# Fitting a nanobody to a Flavobacteriales response regulator

A lone lysine stood out among the largely hydrophobic residues of the binding site on this target, a response regulator transcription factor from a Flavobacteriales bacterium. All structures and outcomes here were computed rather than measured, and real binding may differ.

Target: MPAILNAEQSMVYCVIIEDQPAAAEVIQHILDKNFTDLKVAGIARNSEEGVKLIRSKSPDLVLTDVELPGGSGFDVLNMTSDQFY

Starting nanobody: QVQLQESGGGLVQTGGSLRLSCKASGRVHSLLGMAWSRQAPGKQREFVASIDWSDGDTYYSGSVKGRFTVSRDNAKETVYLQMNDLKPEDSAVYYCAAVEELLFGRRGFLQLYWGRGTQVTVSS

In silico complex, binder last:
Amino acid sequence: MPAILNAEQSMVYCVIIEDQPAAAEVIQHILDKNFTDLKVAGIARNSEEGVKLIRSKSPDLVLTDVELPGGSGFDVLNMTSDQFY
Amino acid sequence: QVQLQESGGGLVQTGGSLRLSCKASGRVHSLLGMAWSRQAPGKQREFVASIDWSDGDTYYSGSVKGRFTVSRDNAKETVYLQMNDLKPEDSAVYYCAAVEELLFGRRGFLQLYWGRGTQVTVSS
């Protein structure tokens, strides 16, 4: 019982919103240190794609660059906050 | 909002040393860590070193391990990169990065900030 729930509930599904594909690798050790069993569910290259990906994947964690084509990471947060509470 | 300011770049001879700093300013909330990256002309940005903000654990790319040391000043939310035994292949623009966590409900939201960069040029 706890083992099955831990395996499914311990996985952290992450969406990344970043227009430079190498940027996530720069912070990989910070992510690995702070989040156990992190899995990338998708990557978006701009704020509009990011919002759509968050809505379709319903991730546990969103990592976003503050500056994005089409908007900021704060815009993505604001446009998706009502779908996660 | 966090702003990152790098300083300490310059021109140095092979075998020389430089010390970079990066200060996080503005409203800093729940900082997870800071990192150094670099980008040489025609190449993608690559990882150099990082430091976790909770306990100060450090990580290095293989190309700089043993020559570079990352450190922090928690009180000033500043990270440093001491670069020793510099080589021409270390020439690049060095960028500071910071990861800030915003929490709401069960879902985390991480904001990635980049500095404007500081040029390091190592002459042969």
């Amino acid at each position: 019982m706890p083992a099955i729930l831990n395996a499914e509930q311990s996985m952290v599904y992450c969406v990344i919103i970043e227009d430079q594909p190498a940027a996530a690798e720069v912070i990989q050790h910070i992510l690995d240190k702070n989040f156990t069993d992190l899995k990338v569910a998708g990557i978006a290259r701009n704020s509009e794609e990011g919002v759509k990906l968050i809505r379709s994947k319903s991730p546990d964690l969103v990592l976003t660059d503050v500056e994005l084509p089409g908007g900021s990471g704060f815009d993505v947060l604001n446009m998706t906050s009502d779908q996660f509470y | 909002q966090v702003q990152l300011q790098e300083s300490g770049g310059g021109l140095v001879q092979t075998g020389g040393s430089l010390r970079l700093s990066c200060k996080a300013s503005g409203r800093v909330h729940s900082l997870l860590g800071m990192a150094w990256s670099r980008q040489a002309p025609g190449k993608q940005r690559e990882f150099v070193a990082s430091i976790d903000w909770s306990d100060g654990d450090t990580y290095y790319s293989g190309s700089v391990k043993g020559r570079f040391t990352v450190s922090r000043d928690n009180a000033k939310e500043t990270v440093y990169l001491q670069m020793n035994d510099l080589k021409p292949e270390d020439s690049a623009v060095y960028y500071c990065a910071a990861v800030e966590e915003l929490l709401f409900g069960r879902r985390g939201f991480l904001q990635l900030y980049w500095g404007r960069g500081t040029q390091v040029t190592v002459s042969s």

Numbering is sequential along each chain, not by an antibody scheme. The lysine, target K33, formed salt bridges with D55 and D57 in the binder's CDR2. In CDR3, G108, L110 and L112 paired through backbone hydrogen bonds with the target stretch from D60 to V66. Each variant was made from the template, meaning the best design so far.

## 1. L32A+F109W

The predicted effect of L32A+F109W on affinity was detrimental. In CDR1, alanine gave up leucine's packing against target N34 and F35. In CDR3, tryptophan kept phenylalanine's contacts and also reached target I54 and F84. The lost packing may have outweighed that gain, and the starting design remained the template.

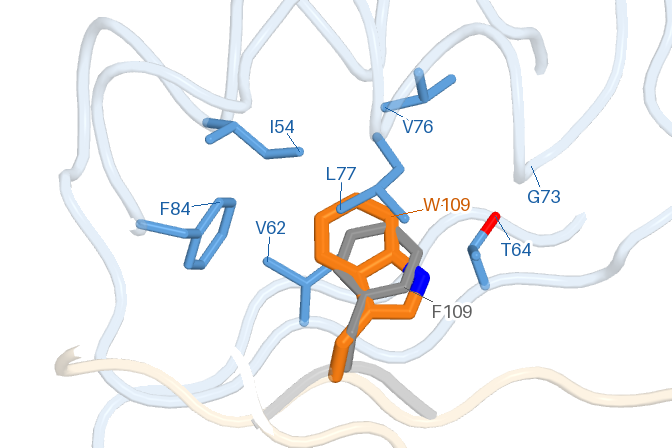
F109W near target I54, V62 and L77, with the old side chain gray, the new one orange and target residues blue. In every panel, a dashed line is a polar contact in that particular model; a bond that most other predictions lack is treated as absent in the text.

## 2. L32F+S50T+G105E+L110K

With L32F+S50T+G105E+L110K, predicted binding went sharply downward. No reliable complex emerged, so new contacts could not be read. Binder L110 had lain against target F35, L61 and L63, and a charge in that oily patch is a plausible cause, though the other mutations may have contributed.

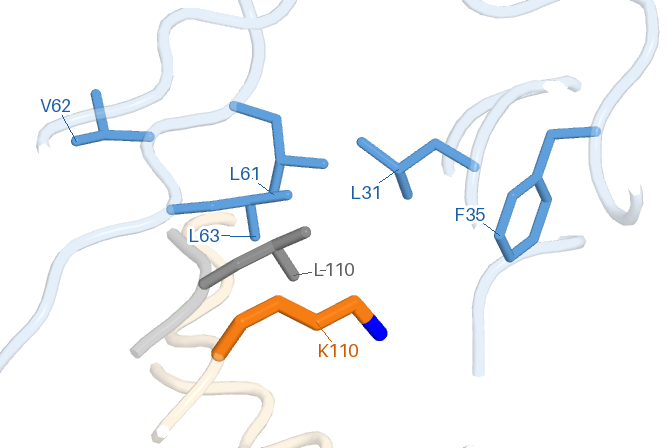
L110K with target F35, L61 and L63.

## 3. F104A+F109W

Following F104A+F109W, the modelled complex was more stable, and this variant became the template. In CDR3, F104 had only grazed target F84, and alanine made no lasting contact. W109 added target I54 to its packing against V62, T64, V76 and L77. The larger ring probably filled this hydrophobic pocket better, but neither mutation was tried alone.

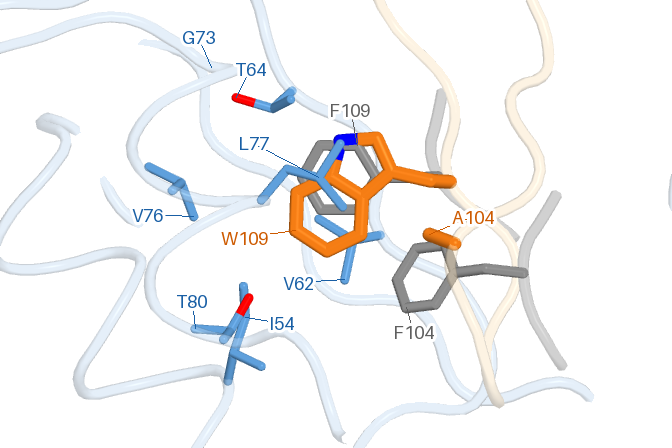
F104A+F109W with target I54, V62, V76 and L77.

## 4. V99A+R106M

As far as predicted binding went, V99A+R106M was detrimental. At the start of CDR3, valine had spanned target helix residues I27 and I30, whereas alanine reached only I30. Methionine replaced an arginine with no stable contact and merely brushed target F84, apparently too little compensation.

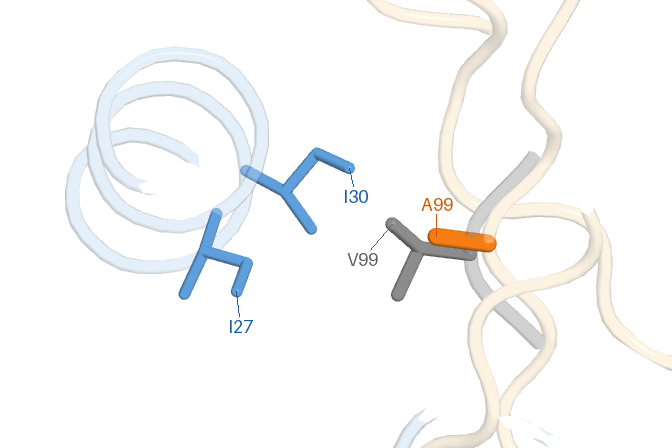
V99A with target I27 and I30.

## 5. D52H+D57S

The expected effect of D52H+D57S on affinity was strongly detrimental. In CDR2, H52 preserved the packing against target K33 and the hydrogen bond to N34, but S57 lost the salt bridge to that lysine. Removing negative charge around a positive side chain likely explained much of the drop.

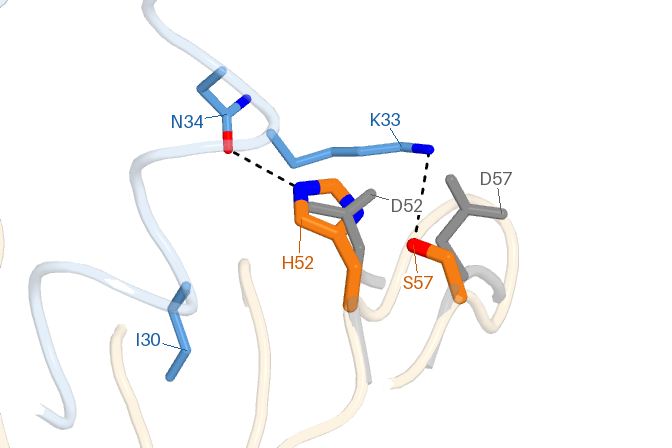
D52H+D57S with target K33 and N34.

## 6. Y59H+V99G+L110R+Y113F

Y59H+V99G+L110R+Y113F sent predicted binding steeply downward, and the nanobody could not be placed with confidence. The original residues had all touched the target, with Y59 against its H29 and Y113 against its V66. Charging binder position 110 and removing the V99 side chain were plausible causes, since both had served hydrophobic surfaces.

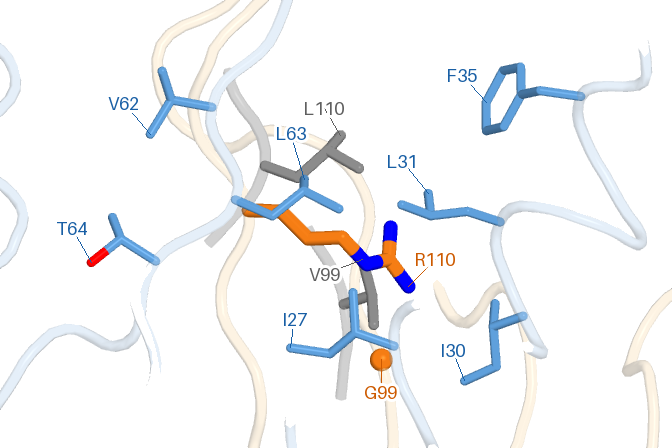
V99G+L110R with target I27, I30, F35 and L63.

## 7. G108L+L110E

Following G108L+L110E, the modelled complex was far less stable. L108 reached target F35 and L61 but lacked glycine's backbone bonds to D60 and V62. E110 kept its own backbone pairing, yet left target F35 and L61 and met L31. Burying a carboxylate is costly, so charge at binder position 110 was again a suspect.

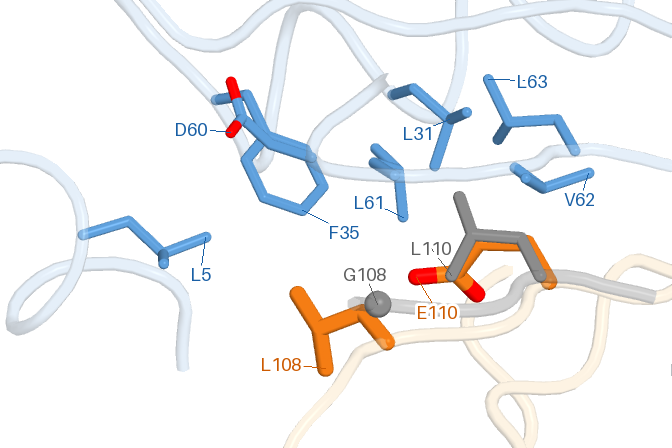
G108L+L110E with target L31, F35, L61 and L63.

## 8. D57E+L102R+Q111G+L112M

For predicted binding, D57E+L102R+Q111G+L112M was detrimental. E57 retained the salt bridge to target K33, R102 settled against target F74, and M112 spread onto target E18, L63, T64 and D65. However, G111 lost glutamine's packing against target V66 and F74. Glycine's flexibility may also have loosened the paired strand.

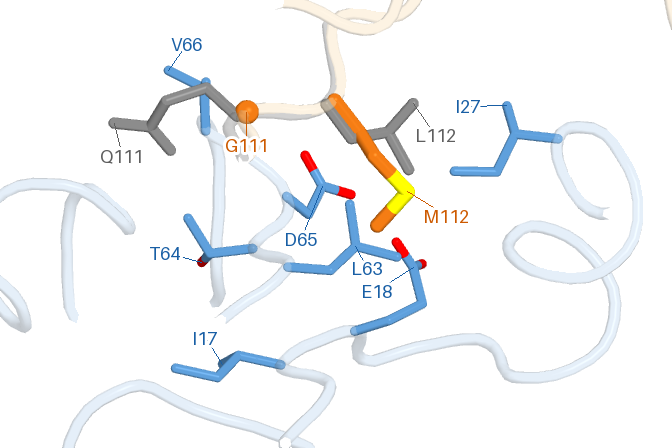
Q111G+L112M with target E18, I27, L63 and V66.

## 9. L32I+D52E

Essentially no effect on affinity was expected from L32I+D52E, and the template stayed. I32 still touched target N34 while exchanging F35 for I30. E52 reproduced aspartate's contacts with target K33 and N34. Both mutations preserved side-chain character, which probably explained the tolerance.

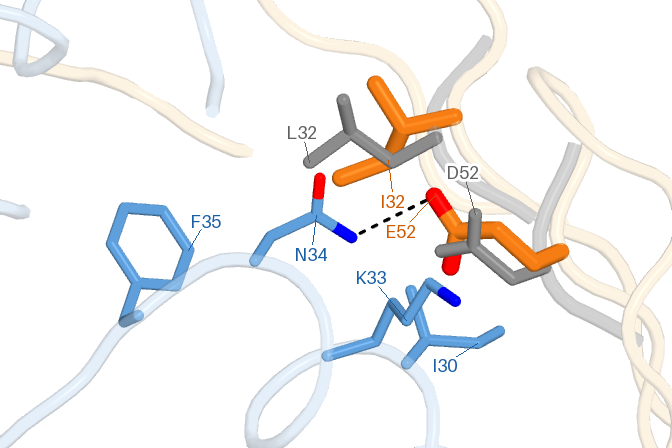
L32I+D52E with target I30, K33, N34 and F35.

## 10. D57S+V99A+A104V+Y113L

With D57S+V99A+A104V+Y113L, predicted binding fell a long way. S57 offered target K33 a hydrogen bond in place of a salt bridge, and A99 lost target I27. L113 still met target V66, while V104 gained target L77, F84 and Y85. That new packing seemingly could not offset losses already seen in variants 4 and 5.

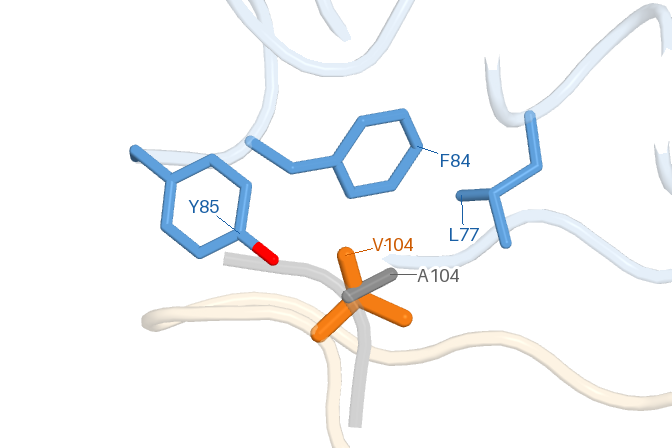
A104V with target L77, F84 and Y85.

## 11. G33I+D55N+R107S+Y113F

Following G33I+D55N+R107S+Y113F, the computed complex was less stable, and the nanobody shifted. In CDR1, I33 pressed against target I30, N34 and F35, where glycine had hardly made contact. Neutral N55 lost the salt bridge to target K33. Binder position 107 stayed loosely engaged, and F113 kept target V66. Either the lost charge or the added CDR1 bulk could have been responsible.

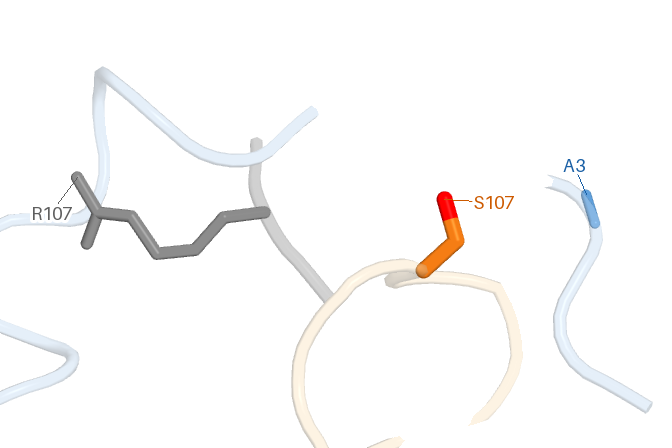
R107S near target A3, with the old binder laid onto the new pose.

## 12. R107Y+Y113V

As far as modelled binding went, R107Y+Y113V was detrimental. Y107 turned arginine's glancing contacts into packing against target P59, D60 and F84. At the end of CDR3, however, the short V113 scarcely reached target V66, suggesting that tyrosine's coverage there was worth more.

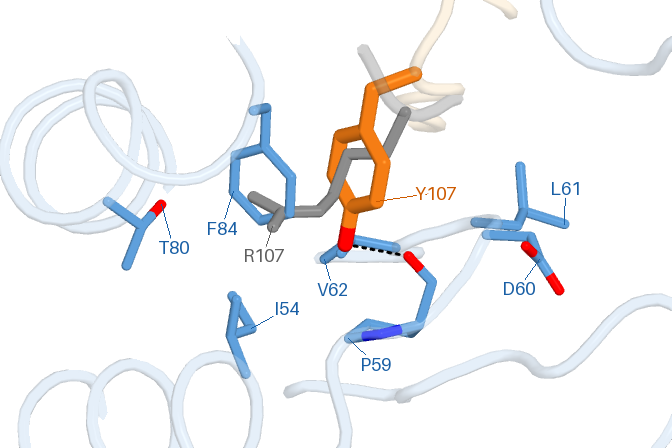
R107Y with target P59, D60 and F84.

## 13. E101L+L103V+G108L+Q111L

The predicted effect of E101L+L103V+G108L+Q111L on affinity was beneficial, making this the new template. L108 kept glycine's backbone bonds and added packing against target P2, I4, L5, F35 and L61. Previously unengaged, binder position 103 now touched target I4 and made a backbone hydrogen bond to Y85. L111 kept target F74 but lost V66, and L101 only skimmed the surface.

Greater hydrophobic burial probably helped, although no mutation was isolated. G108L had also appeared in variant 7, which shows why a poor combination need not rule out each of its members.

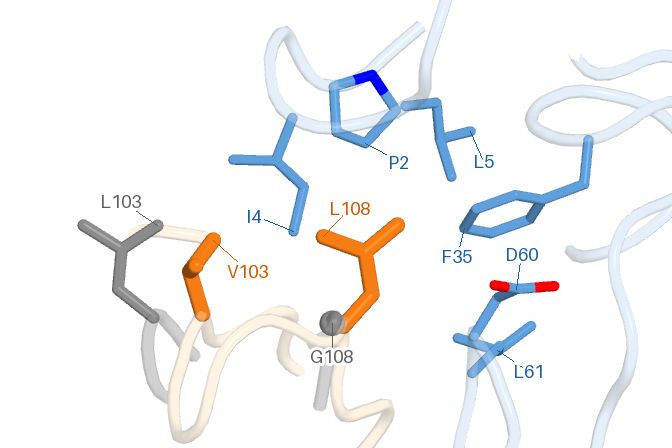
L103V+G108L with target P2, I4, L5, F35 and L61.

## 14. G33L+Y113R

G33L+Y113R moved predicted binding downward. L33 made fuller contact with target I30, and R113 added target F74 to V66. Meanwhile, binder L32, S37 and S50 lost their contacts with the target helix. As in variant 11, bulk at binder position 33 may have disturbed the fit.

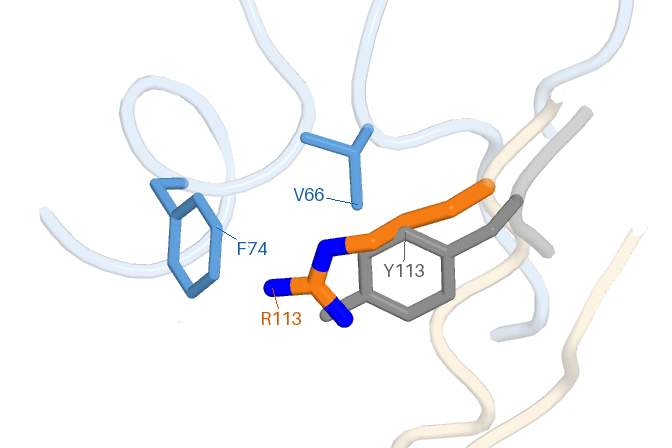
Y113R with target V66 and F74.

## 15. L111Y+L112H

Following L111Y+L112H, the modelled complex was less stable. Y111 extended beyond target F74 to T64, V66 and G73, hydrogen bonding to the G73 backbone. H112 gained a hydrogen bond to target D65 but lost A23, while binder W114 lost its own bond to D65. Polar groups must shed water to bind, and the new bonds perhaps did not repay that cost.

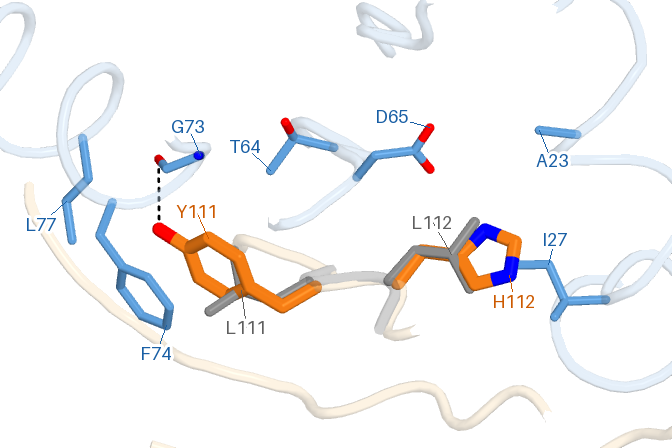
L111Y+L112H with target A23, D65, G73 and F74.

## 16. A104S+L108I

For expected binding, A104S+L108I was about neutral and was not carried forward. S104 kept target L77 and added a hydrogen bond to S81. I108 retained the backbone pairing and target F35 and L61, but lost P2, I4 and L5. The changes may have cancelled, or each may have mattered little.

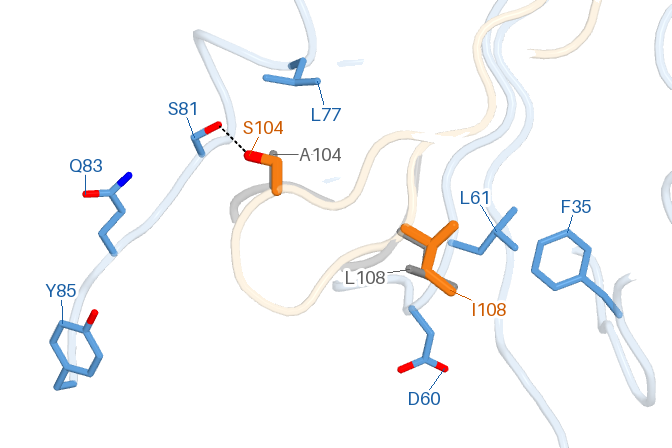
A104S+L108I with target F35, L61, L77 and S81.

## 17. L108Y+L111N

The computed effect of L108Y+L111N on affinity was detrimental. Y108 maintained the backbone bonds but packed only against target L61, and N111 largely withdrew from target F74. Both replacements were more polar than leucine and probably suited these hydrophobic surfaces less well.

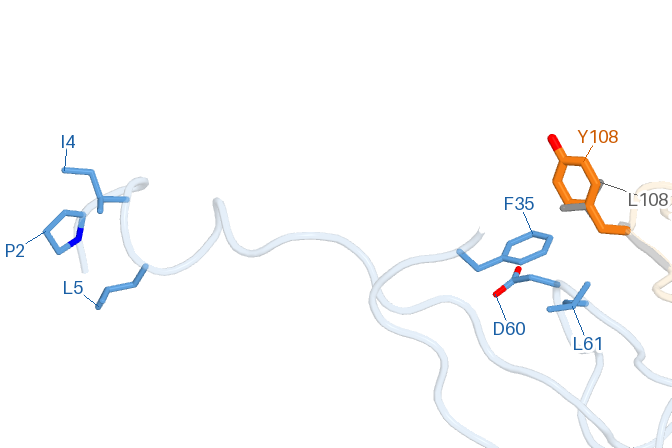
L108Y with target P2, I4, L5, F35 and L61.

## The resulting design

Variant 13 was the best overall, with far better predicted binding than the start. It carried E101L+L103V+F104A+G108L+F109W+Q111L, all in CDR3.

Final nanobody: QVQLQESGGGLVQTGGSLRLSCKASGRVHSLLGMAWSRQAPGKQREFVASIDWSDGDTYYSGSVKGRFTVSRDNAKETVYLQMNDLKPEDSAVYYCAAVELLVAGRRLWLLLYWGRGTQVTVSS

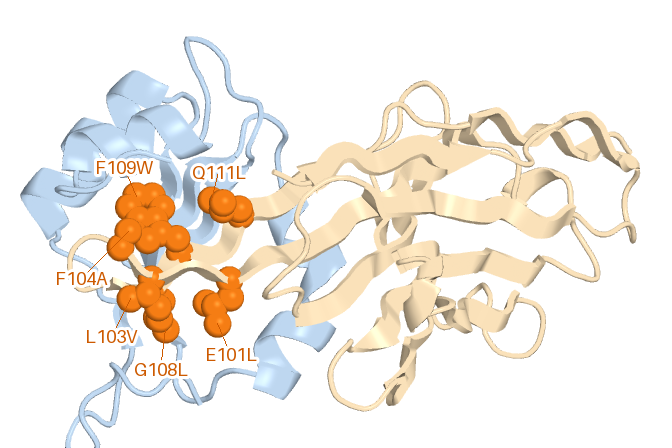
The final complex, with the target pale blue, the binder pale orange and side chains that differ from the start as orange spheres.

## What this target wants

The predictions favored a CDR3 that paired its backbone with target D60 to V66 and covered the neighboring surfaces with hydrophobic side chains. On the binder, that meant leucine or isoleucine at 108, tryptophan at 109, and leucines at 110, 111 and 112, supported by V99 and Y113. They also favored acidic residues at binder positions 52, 55 and 57 around target K33.

The clearest thing to avoid was charge at binder position 110, where every charged replacement accompanied a large predicted loss. Neutralizing the CDR2 acids, shrinking V99, enlarging G33 and replacing Y113 also appeared only in poorer variants. Because mutations always came in groups, these preferences remain inferences about individual positions.